The starting design was an 82-residue minibinder whose strands and loops lay against helices and loops of its target, a Cro/CI family transcriptional regulator from Streptococcus.

Target sequence: MYIRVKNLREDSDYNQSQIAQYLNCSQSTYSRIESGIQDIPTQFLKKLAKLYGVTTDFLLEMDKE

Starting design: MKRYRVRVRSGAKSRARFLIFEDERGRRAHVPFFREPGSSEWERIRVPLSEEILTPEELEALLSDPDVRRVLEEGGVLEIAQ

Predicted starting complex, target first:
């Protein structure tokens, strides 16, 4: 599960369909990615970092230490 | 005749901002903006919004309003009609 991605989406009041359209993928594909069933493509990671104003390391929980 | 409360929320790295339009029913539309490092311009990121809260036409009118642009750039809370 990409918990920081999920929390940012919910805090911005977007549903998965809105984000899927922004990423140009299906809602079902986005749902599988957000839940961690499918790896997030780097391209999507970059777009989400831009959208939410965070780093890719933050989204991947690799920003500690 | 629609009324909105308008405010801004910044992203964690301050390169992103959301104009948040809240209608009279308490429904919120987040309109995202991004600013490239070194730029003075906030550029809109196009995420589909619920047309029940804001139609594309209503949004463009609101974004043209200098008071709304001031909220984007300086913060604060604004009550606006239409």
């Amino acid at each position: 599960m990409y918990i920081r991605v999920k929390n940012l989406r919910e805090d911005s009041d977007y549903n998965q369909s809105q984000i899927a359209q922004y990423l140009n993928c299906s809602q079902s594909t986005y749902s599988r990615i957000e839940s961690g069933i499918q790896d997030i493509p780097t391209q999507f990671l970059k777009k989400l970092a831009k959208l939410y104003g965070v780093t890719t390391d933050f989204l991947l929980e690799m920003d500690k230490e | 005749m629609k009324r909105y409360r308008v405010r801004v929320r910044s992203g964690a790295k301050s390169r992103a901002r959301f104009l948040i339009f809240e209608d009279e029913r308490g429904r919120r539309a987040h309109v995202p903006f991004f600013r490239e490092p070194g730029s003075s311009e906030w550029e809109r990121i196009r995420v589909p919004l619920s047309e029940e809260i804001l139609t594309p036409e209503e949004l463009e009118a609101l974004l043209s309003d200098p008071d709304v642009r001031r909220v984007l750039e300086e913060g604060g809370v604004l009550e606006i009609a239409q």

The binder's third strand ran across the site, with Arg28 and His30 facing the target's Ser12 to Tyr14 segment, and Pro32 and Phe34 meeting target Leu51 and Lys50. One binder loop lay beside target Gly53, while another covered the helix bearing target Gln18, Gln21 and Tyr22. All structures and binding effects described here are computed estimates that only experiments could confirm.

The first step, P48N, changed a binder loop proline that rested on target Gln21 and hydrogen-bonded through its backbone to Gln18. The mutation was predicted to be damaging. The variant could not be placed reliably on the target, possibly because the loop needed proline's rigid ring to hold its shape.

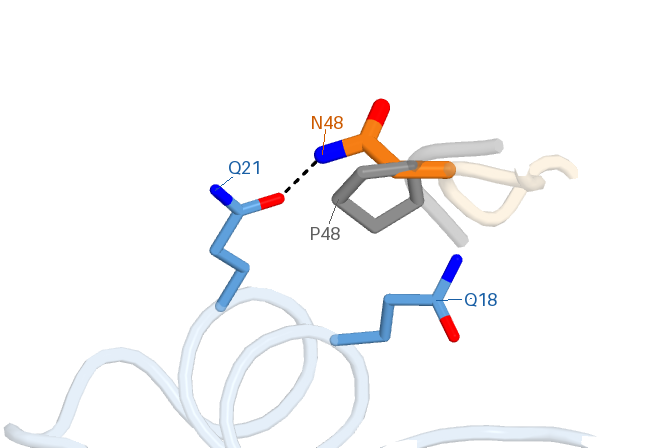
P48N is shown near target Gln18 and Gln21, with the old side chain gray, the new one orange and target residues blue. These views use one predicted model apiece and draw its polar contacts as dashes; only those that persist from model to model count as bonds in the text.

Next, I45A shortened a side chain in the same loop that nestled against target Tyr22, Lys50 and Leu51. This was predicted to be severely damaging, and no dependable binding arrangement emerged. Alanine's methyl group was probably too small to cover the nonpolar surface these residues offered.

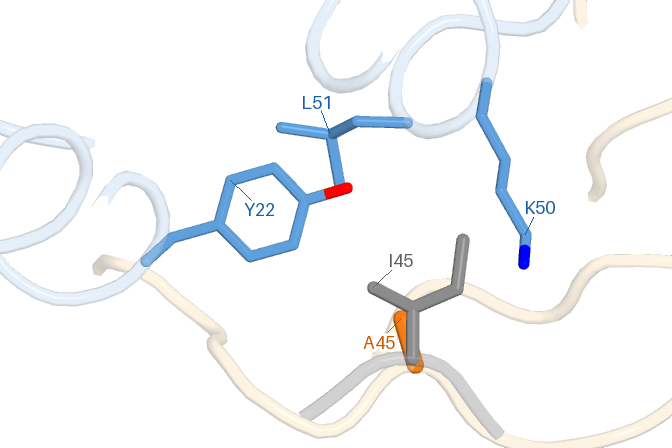
I45A is shown by target Tyr22, Lys50 and Leu51, with the variant superimposed on the earlier design's pose.

A12Y enlarged a binder loop alanine that only grazed target Tyr52, Gly53 and Val54. It was predicted to be tolerated, with little net change, so the starting design was retained. The new ring lay against target Val54 and Phe58, showing that added contact need not improve a design.

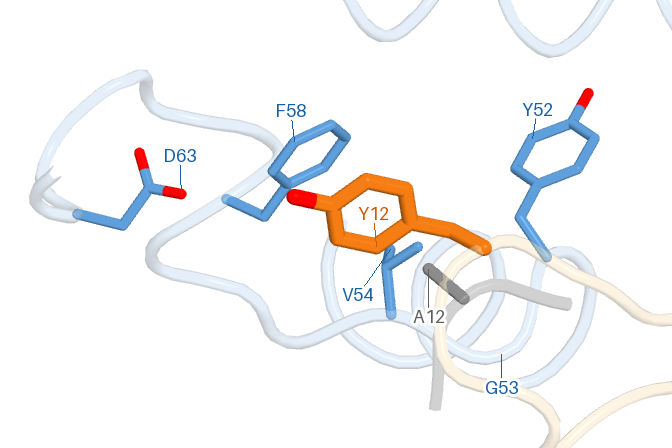
A12Y appears with target Tyr52, Gly53, Val54, Phe58 and Asp63.

At the neighboring position, K13D reversed the charge of a binder lysine that touched target Gly53 and Val54 and shared a backbone-to-backbone hydrogen bond with Gly53. The mutation was predicted to be advantageous, and the variant became the best design so far. Aspartate kept the bond and packing with Gly53 but no longer leaned on Val54. These contacts did not explain the gain, although removing a positive charge may have helped.

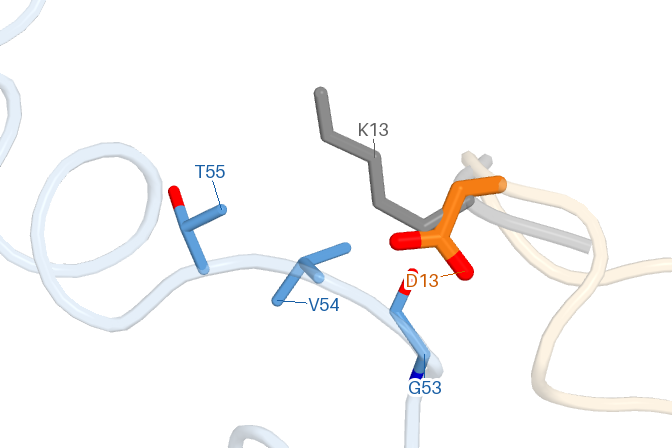
K13D is drawn beside target Gly53, Val54 and Thr55.

With K13D in place, H30F altered the binder's third strand. The histidine lay against target Ser12, Asp13 and Tyr14, hydrogen-bonding to the Ser12 backbone through its side chain and to Tyr14 through its own backbone. The exchange was predicted to be damaging and was dropped. Phenylalanine preserved the packing but not the hydrogen bonds, which suggested that the polar atoms of the histidine ring mattered. Elsewhere, binder Phe18 shifted from target Tyr52 to Ser12, and binder Ala16 met Tyr52.

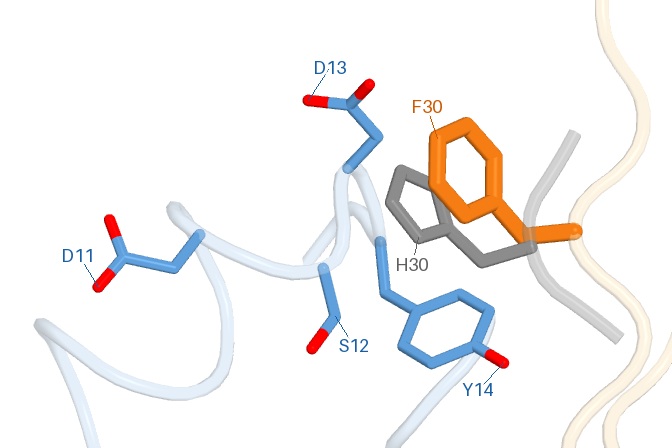
H30F is shown against target Asp11, Ser12, Asp13 and Tyr14.

The following step paired H30R, at the same hydrogen-bonding histidine, with F34R, at the binder ring resting on target Lys50. Together they were predicted to be highly damaging, leaving the binder's placement uncertain. Arginine may have fitted the histidine's site poorly or been repelled by Lys50, but the effects could not be separated.

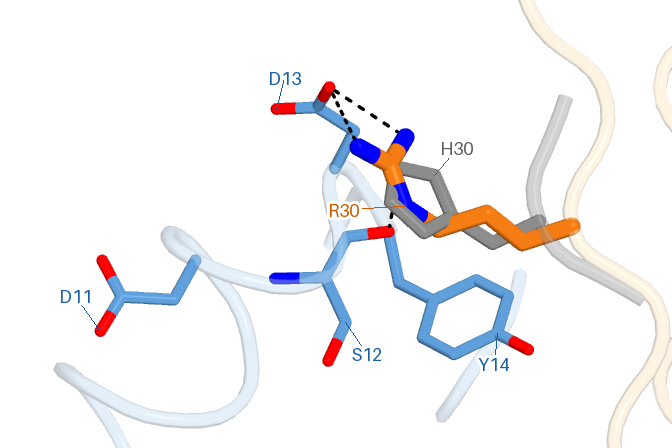
H30R appears alongside target Asp11 through Tyr14.

D13E lengthened the binder aspartate that bonded to target Gly53, while R28Q neutralized the third-strand arginine that formed a salt bridge with the target's own Asp13. This combination was predicted to be damaging. Binder Glu13 touched target Val54 but lost the Gly53 bond, and Gln28 scarcely reached target Asp13. Either loss could have been responsible.

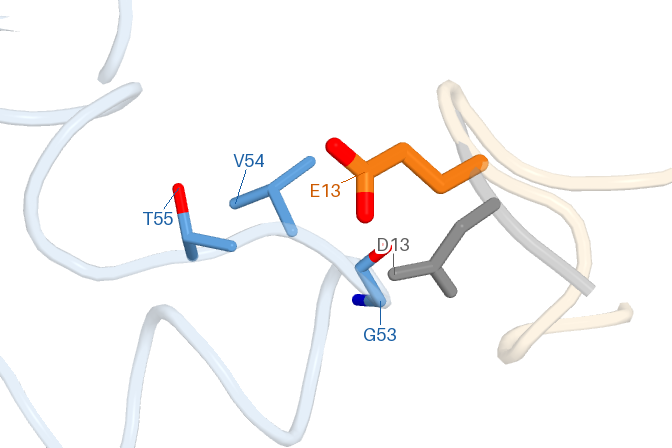
The binder's D13E is shown near target Gly53, Val54 and Thr55.

R46M and P48Y then changed a binder loop arginine that brushed target Tyr22 and the proline that engaged Gln18 and Gln21. The pair was predicted to be severely damaging, and no reliable complex was obtained. Given P48N, losing the proline was a plausible cause, though the methionine may have contributed.

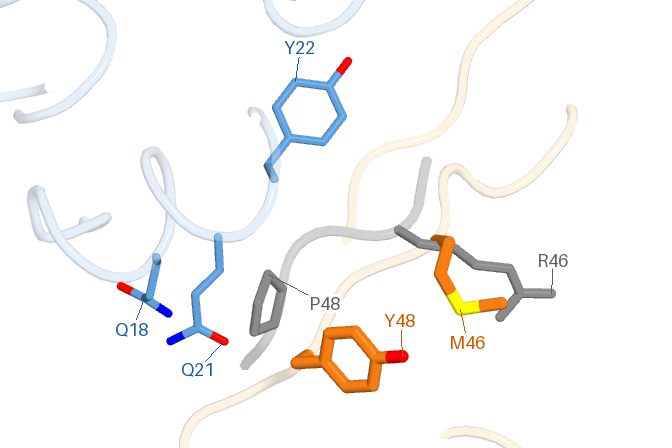
P48Y and R46M are shown by target Gln18, Gln21 and Tyr22, with the variant overlaid on the earlier design's pose.

R15V replaced a binder loop arginine that made only glancing contact with target Val54. It was predicted to be damaging. Valine made similarly faint contact with target Gly53, so the interface offered no clear explanation. A side chain that branches close to the backbone may have suited this loop less well.

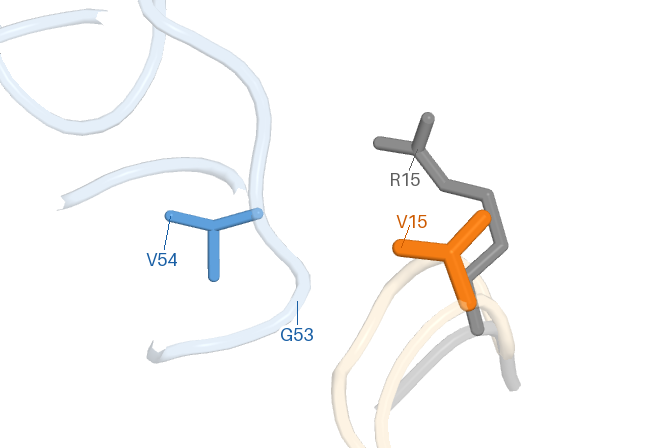
R15V is drawn with target Gly53 and Val54.

On the binder's first strand, R9N shortened an arginine that hydrogen-bonded to target Ser12 and the backbone of Asp11. The mutation was predicted to be tolerated but brought no gain, so the best design so far still carried K13D alone. Asparagine made no lasting contact with the target. The arginine's bonds may have been worth little, as often happens when water can take a partner's place.

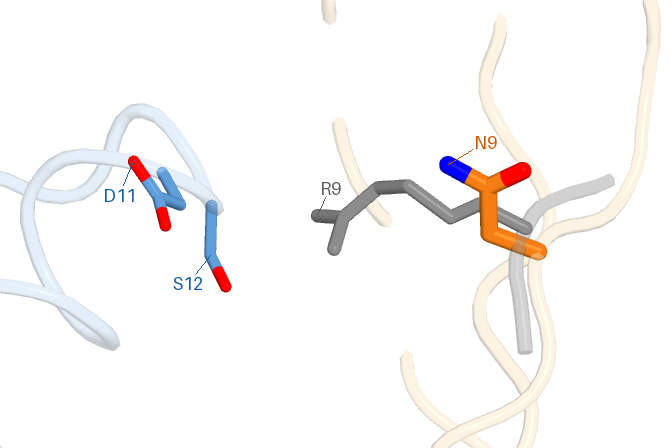
R9N appears beside target Asp11 and Ser12.

The next step combined D13L, at the binder aspartate bonded to target Gly53, with F18R, at a second-strand phenylalanine lying against target Tyr14 and Tyr52. The result was predicted to be advantageous, and both mutations were carried forward. Leu13 retained the Gly53 bond and packing and also reached target Val54, while Arg18 hydrogen-bonded to target Ser12 and the backbone of Leu51. Binder Glu36 gained a salt bridge to target Lys50, and binder Arg9 gave up its bond to Ser12. The benefit could have come from nonpolar packing, the new polar links or both.

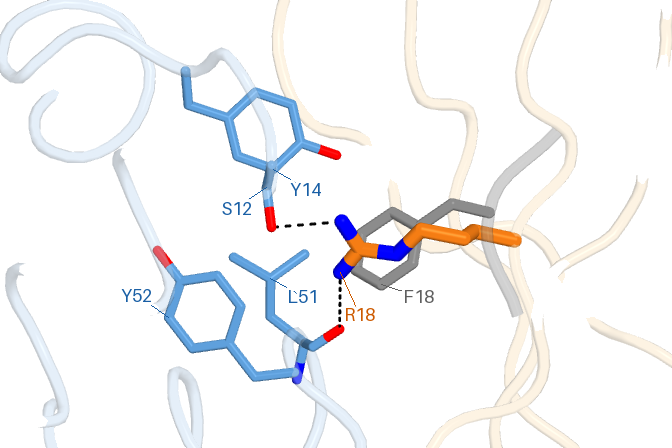
F18R is shown among target Ser12, Tyr14, Leu51 and Tyr52.

E36Q removed the charge from the binder loop glutamate now paired with target Lys50, and R46W replaced the arginine that skimmed target Tyr22. Predicted to be damaging, the pair was set aside. Gln36 had no persistent partner on the target, and tryptophan, despite its bulk, still only brushed Tyr22. The lost salt bridge was the likelier cause, though it was not tested alone.

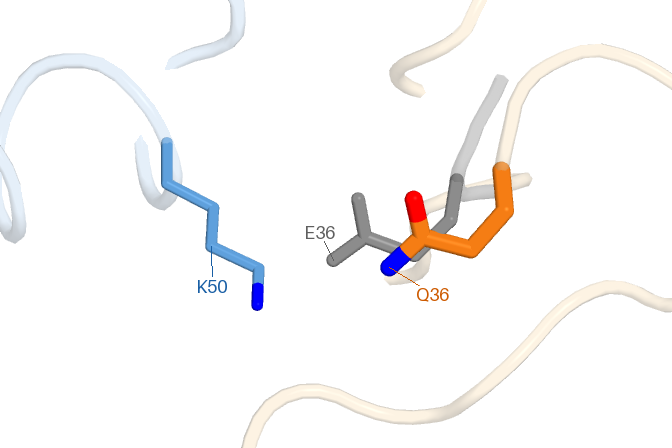
E36Q is drawn with target Lys50.

I45V trimmed a single carbon from the binder isoleucine seated on target Tyr22, Lys50 and Leu51. It was predicted to be advantageous and joined the best design so far. Valine kept the same partners, while binder Pro48 gained contact with target Tyr22 and binder Ala16 with target Gly53. Taken with I45A, this suggested an optimal size: enough bulk to cover the patch, yet little enough to let other residues settle closer.

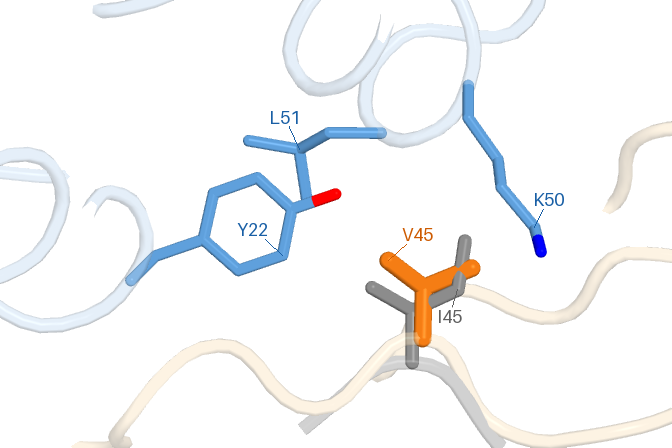
I45V is shown against target Tyr22, Lys50 and Leu51.

F34L exchanged the binder's aromatic ring on target Lys50 for a smaller, branched side chain. The mutation was predicted to be highly damaging. Leucine still touched Lys50, but that lysine lost both its salt bridge with binder Glu36 and its packing with binder Val45. The flat ring may have held the flexible lysine where these partners could reach it.

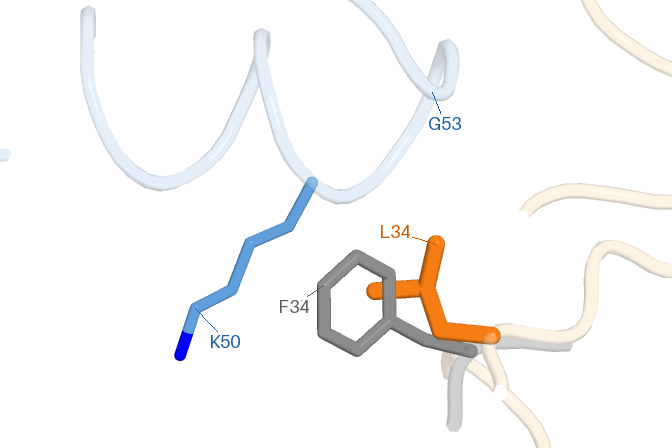
F34L appears near target Lys50 and Gly53.

R18M and R28N replaced the binder arginine bonded to target Ser12 and Leu51 and the one paired with target Asp13. Their joint effect was predicted to be severely damaging. Met18 only grazed target Ser12 and Tyr14, and Asn28 made no sustained contact. Binder Ala16 also parted from target Gly53, and Val45 from Lys50, although binder Val47 reached target Gln18. Losing the arginines' polar links probably loosened the interface, but each mutation's share was unknown.

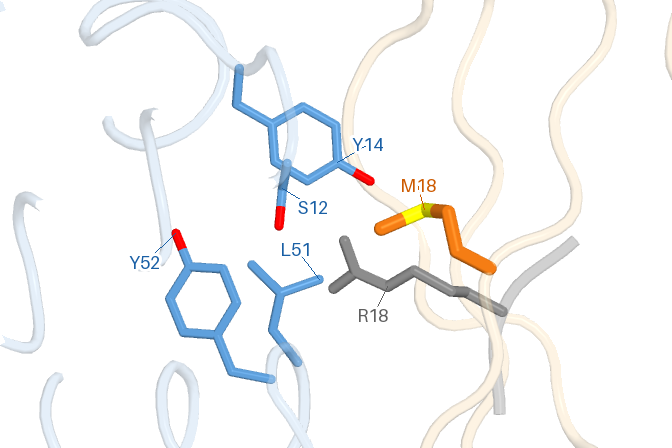
R18M is drawn with target Ser12, Tyr14, Leu51 and Tyr52.

H30D put an acid in place of the binder histidine, which still engaged target Ser12 through Tyr14 and by now also hydrogen-bonded to Asp13. The change was predicted to be strongly damaging. Aspartate kept only a faint contact with Tyr14. It was probably too short to replace the ring, and its negative charge may have been repelled by target Asp13.

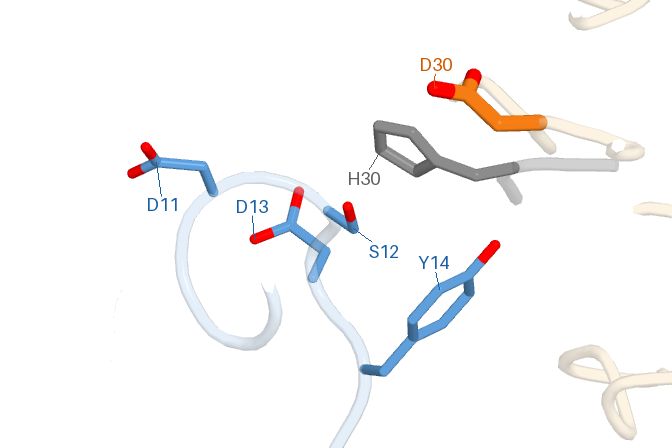
H30D is shown beside target Asp11, Ser12, Asp13 and Tyr14.

The best design overall differed from the start by K13L, F18R and I45V. It was predicted to be far better than the starting design, and its interface was modelled with confidence.

Final design: MKRYRVRVRSGALSRARRLIFEDERGRRAHVPFFREPGSSEWERVRVPLSEEILTPEELEALLSDPDVRRVLEEGGVLEIAQ

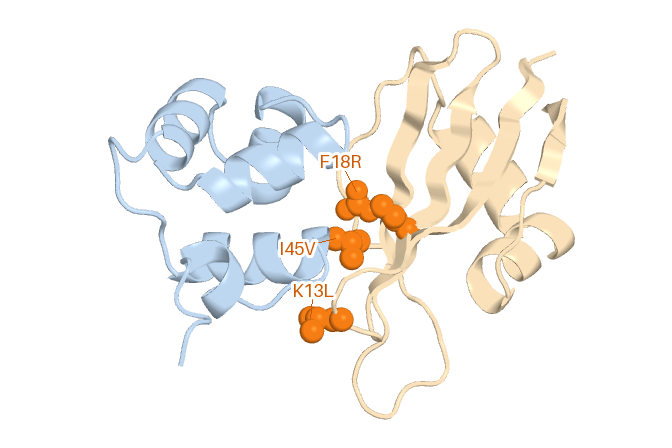
The whole final complex is shown with the target pale blue, the binder pale orange and the side chains that differ from the start as orange spheres.

The predictions favored a binder that met the target's Ser12 to Tyr14 segment with hydrogen-bond donors and positive charge. Histidine at binder position 30 supplied both packing and hydrogen bonds, and neither a nonpolar ring nor an acid could stand in for it. Arginines at positions 18 and 28 reached target Ser12 and Asp13, although the evidence for them came only from paired mutations. Beside target Gly53, the favored designs had aspartate or leucine at binder position 13 and kept the backbone hydrogen bond.

Around target Tyr22, Lys50 and Leu51, the predictions favored closely fitted nonpolar groups on the binder: valine at 45, an aromatic ring at 34 and proline at 48, with Glu36 offering a counter-charge to Lys50. Binder Pro32 and Val47 also lined this surface but were never varied. The changes to avoid were shrinking position 45 to alanine, replacing the rings at 30, 34 or 48, placing valine at 15 and, less certainly, breaking the salt bridges. Extra aromatic bulk at the margins, at binder positions 12 and 46, showed no predicted benefit in the variants tried.